Side-chain replacements in a minibinder against a bacterial Rhs-family protein

Target, Rhs-family protein: MSLKGGINLYAYAPNPLSWIDPLGLANRPNNGKYNIFHDYSLDPKYKYSSDGVQFNRANTDFINRMNSNPSFRRDMLGRHPALGDWLKNPNKALSPPDLTWHHHEDVNRLVLVDRIDHADNQGLYHPTGKGGRDMWGGGELGRRGKLDGVTGKPRGRRCG

Starting binder: QPRPPPQLAPEEEEFLREQLEAFMQVMPEAAAVQSLEALFRHAFGDDPEDMRAFFELLRRLLAQ

In silico complex, binder last:
Amino acid sequence: MSLKGGINLYAYAPNPLSWIDPLGLANRPNNGKYNIFHDYSLDPKYKYSSDGVQFNRANTDFINRMNSNPSFRRDMLGRHPALGDWLKNPNKALSPPDLTWHHHEDVNRLVLVDRIDHADNQGLYHPTGKGGRDMWGGGELGRRGKLDGVTGKPRGRRCG
Amino acid sequence: QPRPPPQLAPEEEEFLREQLEAFMQVMPEAAAVQSLEALFRHAFGDDPEDMRAFFELLRRLLAQ
């Protein structure tokens, strides 16, 4: 099946149809759950590292899985055709198109999710009221590379 | 004593080295350097200490 029209149809339904699985194939009561396209366990040495460093590791793992698993690659490209061009882009810190890495409340867990669903359903993605970046990853200072990746202590750029 | 240049953390250096290598597979060095700088500014911001550390790393990488 070509997913170019199907993905746009299924991911793009902001009216009453948005509460219906337009594929009709995986009709499930979500029970307040979201789809995880890839689940990555961040090496503890990157726990407090910047988003650039963390997402580079997560993207690399996702790419490696797609390169080594043809049926997974075919499924992902079918669901998100823009990944084809993304796979050719040498910038491996760039988030996959139409997807985003979510800092899960579980420690060191990054999950690849639908970007629009994530933006539109913040409460669902943050059951404790906070995302994982804030809960275990050092918050905005960690996100911006201002913390030691292992210890979480503030980090200046040493001179001297 | 002259102040030595600031340094990036080892995991940041690993990330940037890998990205520079990836860019250089598909574009000339000058373009790869420009792309890496843009990536760094996007990921880490424009803080002067960070930028000084970035350019010191770049100098070391290109001297190899």

All structures and binding outcomes were predicted by computation, and none was measured.

(1) Bearing Q7N+M27Y+D50W, the binder was predicted to bind less strongly than its parent, the starting design. Binder D50, in helix 3, had formed salt bridges with target K146 and R157, whereas loop residues Q7 and M27 only grazed the target. The candidate could not be placed reliably. Loss of the acidic group was a plausible cause, but was not tested separately.

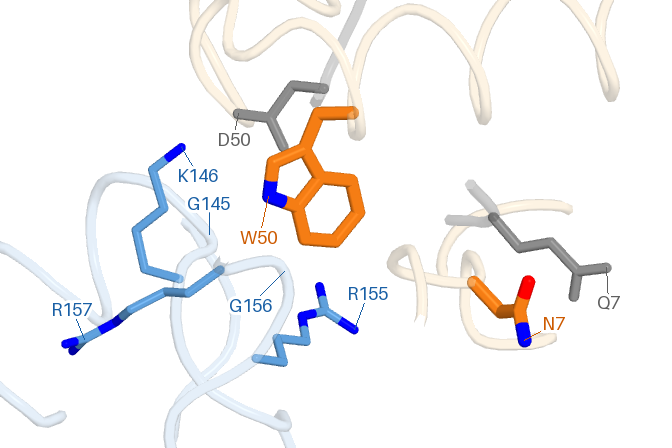
D50W and Q7N near target K146, R155 and R157, with old side chains in gray, new ones in orange and target residues in blue. Dashes in these pictures mark polar contacts in a single prediction; only those that persist from model to model count as bonds in the text.

(2) In the P6A candidate, the modelled interaction with the target was weakened. Binder P6, in the N-terminal loop, had rested against target R157, and no dependable pose was obtained with alanine. Proline restricts the backbone and may have helped to position the loop in this parent.

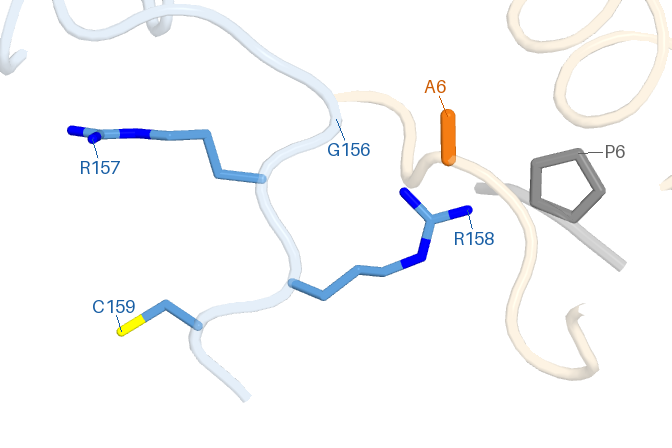
P6A beside target G156, R157, R158 and C159.

(3) Predicted affinity after P6Q+E12S+V26D was reduced. In binder helix 1, E12 had paired with target R155 and R157, and V26 had lain against target P90. The replacements removed a complementary charge, added a charge at a nonpolar contact and altered P6 again. Without a reliable complex, their effects could not be distinguished.

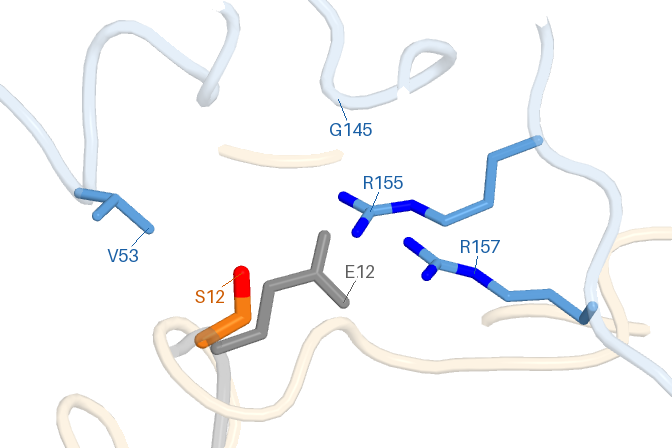
E12S, laid onto the parent's pose, with target V53, R155 and R157.

(4) R3P+P6A+E12N weakened predicted binding. In the parent, loop residues R3 and P6 had contacted target C159 and R157, respectively. Asparagine, being neutral, could not reproduce the salt bridges of binder E12, which may have contributed, although the candidate's position on the target was uncertain.

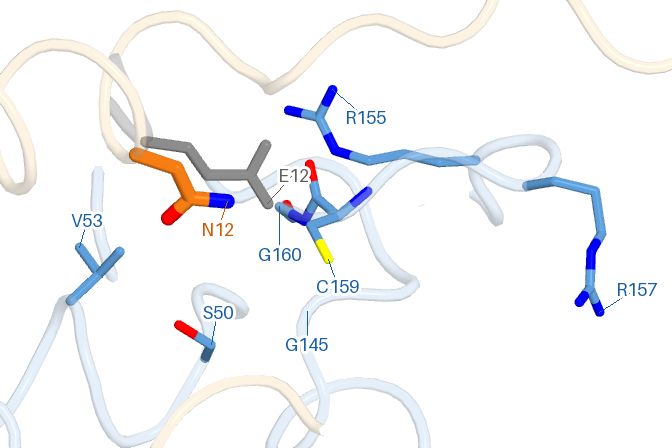
E12N with target S50, V53, R155 and R157.

(5) The P4S+E12Q+E18W candidate was predicted to engage the target less strongly than the parent did. Binder P4 had lain against target C159 and G160, and E18 in helix 1 had formed a salt bridge with target R57. No clear binding mode emerged. Neutralizing both E12 and E18 probably made the helix a poorer match for the target's arginines.

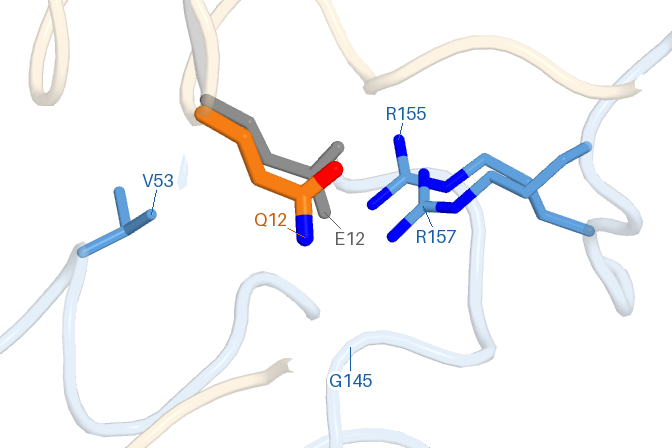
E12Q, laid onto the parent's pose, near target R155 and R157.

(6) Bearing E12D+Q19L+F23W, the binder was expected to bind less strongly. In binder helix 1, Q19 had hydrogen-bonded to the backbone of target K92, and F23 had contacted target P90 and N91. A leucine side chain cannot make that bond, tryptophan needs more room, and aspartate keeps the charge of E12 with less reach. Any of these could have mattered, as the pose was unresolved.

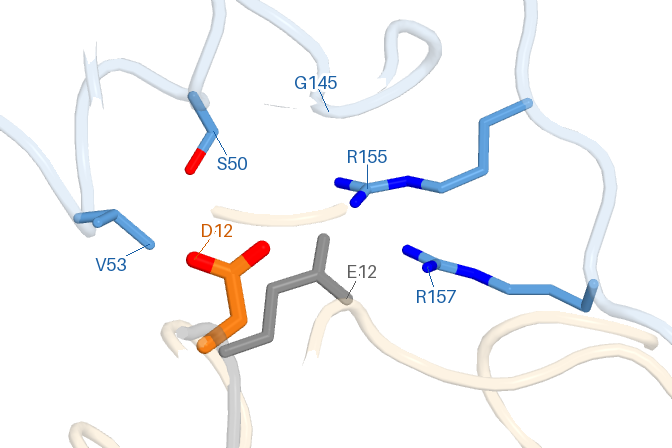
E12D, laid onto the parent's pose, with target S50, R155 and R157.

(7) In the R3P+P6A+L39N+A53D candidate, the predicted interaction was greatly strengthened. Binder N39, in helix 2, hydrogen-bonded to target N91, where leucine had only packed. Binder A6 still contacted target R157, D53 merely brushed it, and P3 had no consistent partner. Helix 1 also changed partners: E11 and E12 lost their salt bridges and bonded to the backbone of target G149 and S50, respectively. No single replacement could be credited, and all four were carried forward, including P6A, which had been unfavorable alone.

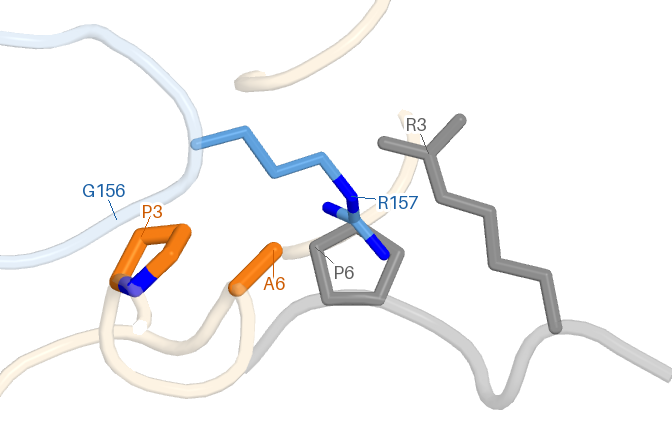
P6A and R3P near target G156 and R157, with the parent laid onto the candidate's pose.

(8) Computed affinity after A6P+A9S+R52E was sharply reduced relative to the new parent. Binder loop residues A6 and A9 had lain against target R157 and R155, while R52 in helix 3 made only marginal contact. The candidate could not be positioned with confidence. Proline at position 6 may have suited only the earlier arrangement, but the accompanying replacements left this open.

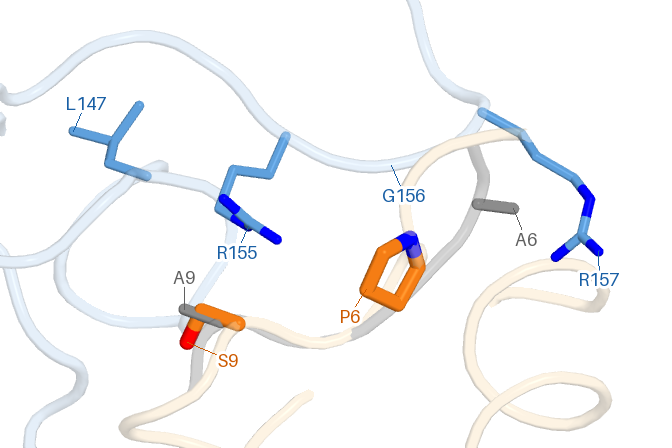
A6P and A9S, laid onto the parent's pose, near target R155 and R157.

(9) A9Q+F15T+D50Q+R52D greatly weakened predicted binding. The ring of binder F15, in helix 1, had covered target G52, V53, N56 and A93, and binder D50 had paired with target K146. Threonine is too small to span that patch and glutamine lacks the charge. Both were plausible causes, though no trustworthy complex was available to show it.

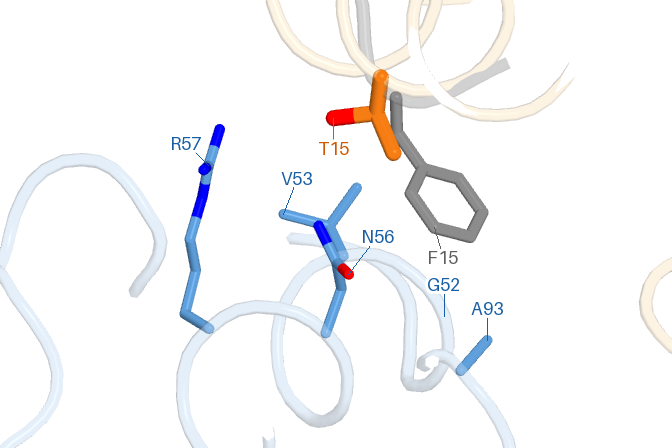
F15T, laid onto the parent's pose, with target G52, V53, N56 and A93.

(10) The A6D+A22L+E49W+E56W candidate was predicted to engage the target far less strongly than the parent did. Apart from A6, which lay against target R157, these binder residues had made little or no contact. Three replacements added hydrophobic bulk to helices 1 and 3, but the pose was indeterminate, and the parent's contacts did not explain so large a loss.

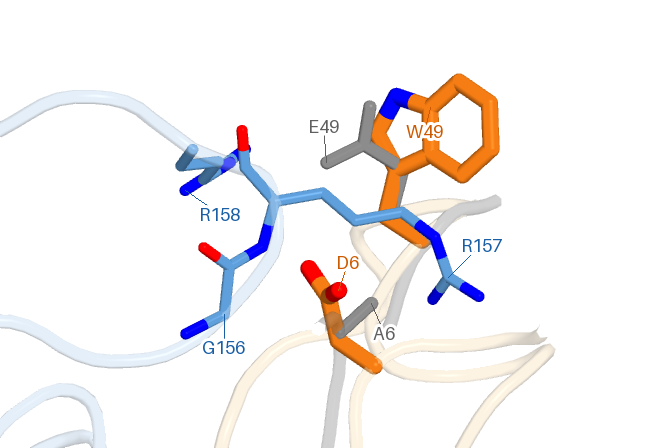
A6D and E49W, laid onto the parent's pose, near target R157 and R158.

(11) Bearing N39A, the binder was predicted to bind less strongly. The hydrogen bond to target N91 disappeared, and alanine only skimmed target N91 and A93. Binder Q19 gained bonds to the target backbone, but E11, E12 and F15 lost packing on target S49, S50 and V53, respectively. A methyl group may have been too small to support this part of helix 2 against the target.

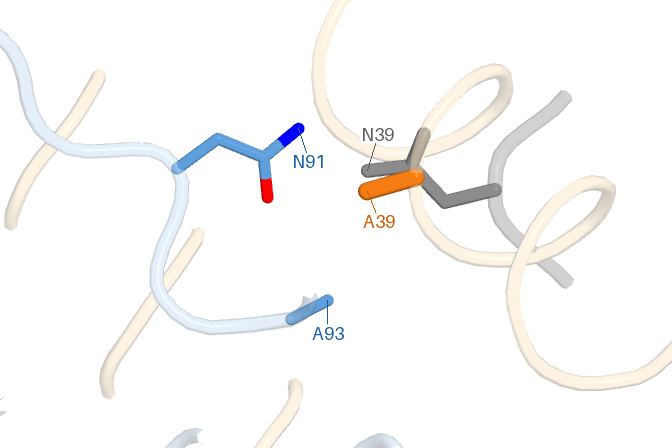
N39A beside target N91 and A93.

(12) In the L8F candidate, the modelled interaction was greatly weakened. Both side chains at this binder loop position made only glancing contact, leucine with target R155 and phenylalanine also with target G145 and K146. Elsewhere, binder E11, V26 and F44 lost contacts with target S49, P90 and R144, respectively. This suggested an indirect effect on how this particular parent was seated.

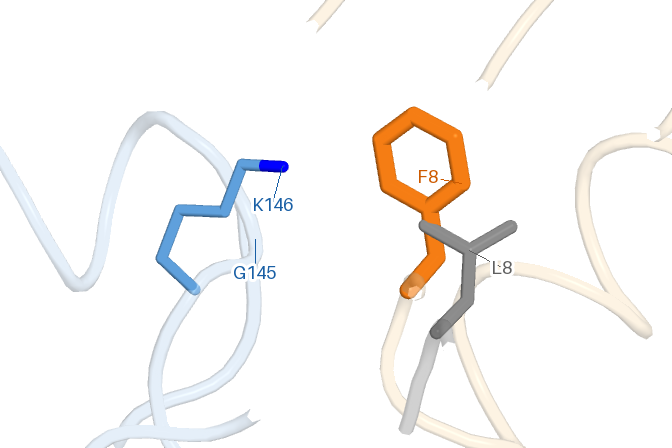
L8F near target G145 and K146.

(13) Predicted affinity after A43F was greatly improved. Binder A43, in helix 2, had scarcely reached target R144, whereas phenylalanine packed against target D51, G52 and A93. Glycine and alanine leave room for a ring to approach closely, and covering this surface probably outweighed the contacts that binder F44 lost with target R144. The candidate became the parent.

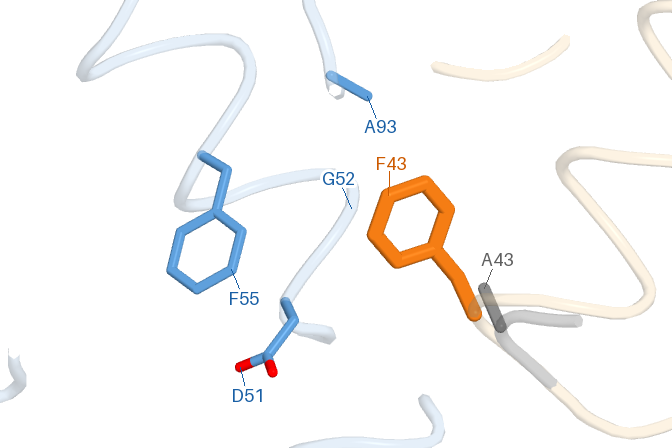
A43F with target D51, G52, F55 and A93.

(14) L8F+M27Q+F40M+F43V severely weakened computed binding. Valine at binder position 43 kept only light contact where the ring had packed, consistent with a need for a large side chain. The backbone hydrogen bond from binder position 8 to target R155 was also lost, as was the packing of binder F23 and V26 on target P90. Neither Q27 nor M40 engaged the target, and the loss could not be assigned to F43V alone.

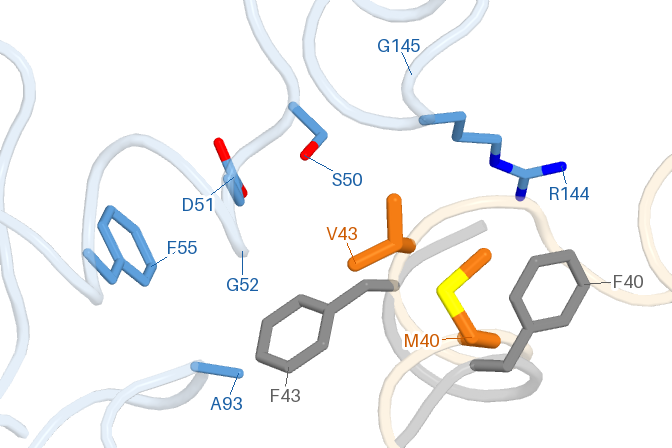
F43V and F40M with target D51, G52, F55 and A93.

(15) The P5F+E11H+D47Q+D50Q candidate was expected to engage the target much less strongly than the parent did. Binder E11 had hydrogen-bonded to target S49 and the G149 backbone, and binder D50 had paired with target K146 and R158; P5 and D47 lacked persistent contacts. No reliable pose resulted. Removing three acidic residues probably suited this basic region of the target poorly.

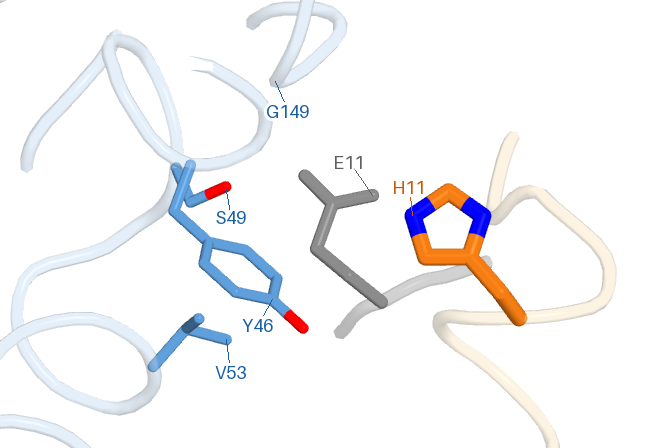
E11H, laid onto the parent's pose, with target Y46, S49, V53 and G149.

(16) Bearing E12M, the binder was predicted to bind less strongly. Binder E12 had hydrogen-bonded to both the backbone and the side chain of target S50, whereas methionine lay against target R155. New polar contacts from binder E14 and E18 apparently did not compensate, suggesting that position 12 was better served by a carboxylate than by a nonpolar chain.

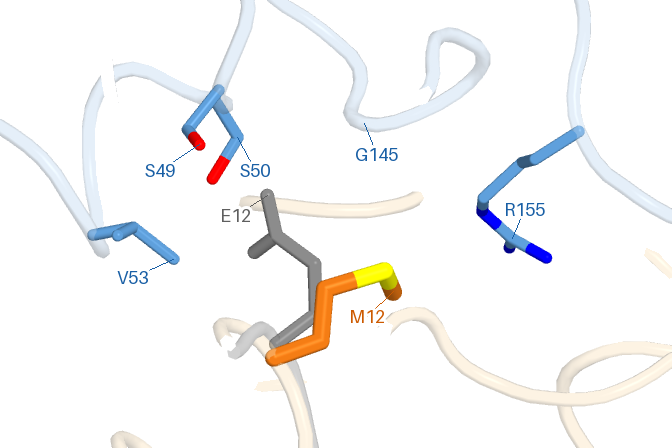
E12M with target S50, V53 and R155.

(17) In the L8F+N39L+F44Y candidate, the predicted interaction was strengthened. Binder Y44, in helix 2, kept the packing on target S50 and G145 and added a hydrogen bond to S50. Binder positions 8 and 39 lost their hydrogen bonds to target R155 and N91, but binder Q19 now packed on N91 and bonded to the backbone of target P90 and K92. These gains may have offset the losses, although no replacement was isolated in this parent. All three were carried forward, despite the earlier results with L8F.

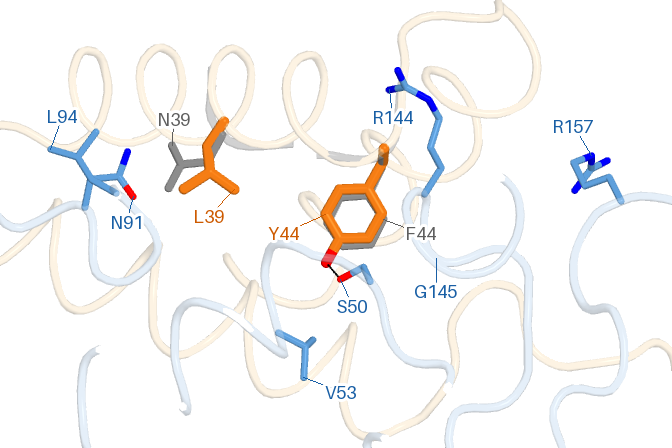
F44Y and N39L with target S50, N91 and G145.

(18) Computed affinity after H42Y was reduced. Binder H42, in helix 2, had made no lasting contact, and tyrosine reached target L94. However, binder E11 lost packing on target S49 and V53, and Q19 lost its bond to the backbone of target P90. The added contact may have come at the expense of more useful ones, and the parent was retained.

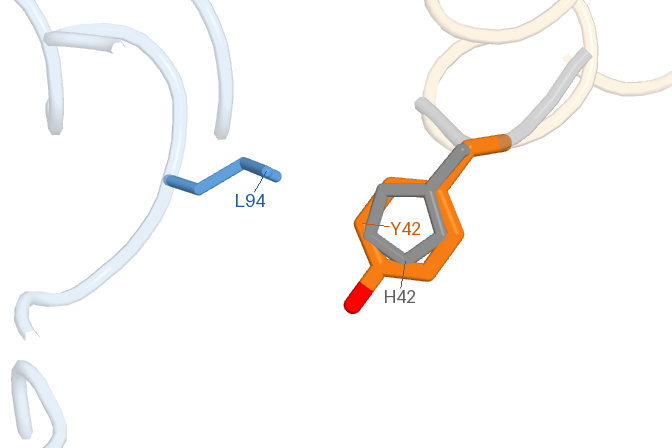
H42Y beside target L94.

Candidate 17 was the best design overall. It differed from the start by R3P+P6A+L8F+A43F+F44Y+A53D, with position 39 back at leucine, and was predicted to bind far more strongly, through a confidently modelled interface.

Final binder: QPPPPAQFAPEEEEFLREQLEAFMQVMPEAAAVQSLEALFRHFYGDDPEDMRDFFELLRRLLAQ

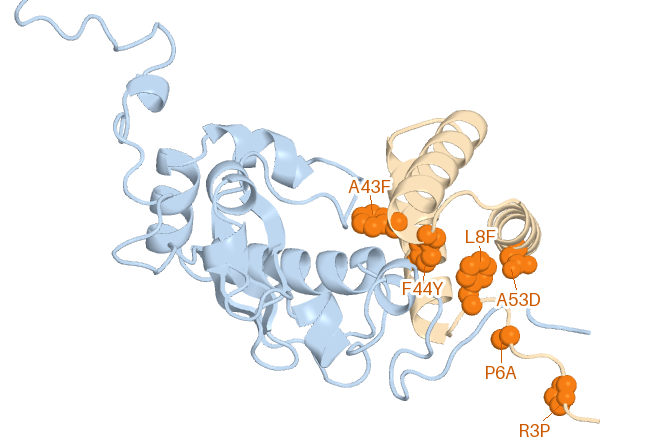
The final complex, with the target in pale blue, the binder in pale orange and side chains that differ from the start as orange spheres.

Overall, the predictions favored aromatic rings at binder positions 15 and 43, over the patch around target G52 and A93, with the clearest evidence for F43. Around them, they favored hydrogen-bonding side chains: binder E11 toward target S49 and G149, E12 and Y44 toward target S50, and Q19 toward the backbone of target P90 and K92. Nonpolar binder F23 and V26 covered target P90, while acidic D50 and D53 paired with target K146 and R157. The predictions disfavored replacing binder E12, alanine at 39, tyrosine at 42, and combinations that shrank F15 or F43 or removed the charge of E11 or D50. Preferences at binder loop positions 6 and 8 were less clear, since replacements that were unfavorable alone also appeared in improved combinations.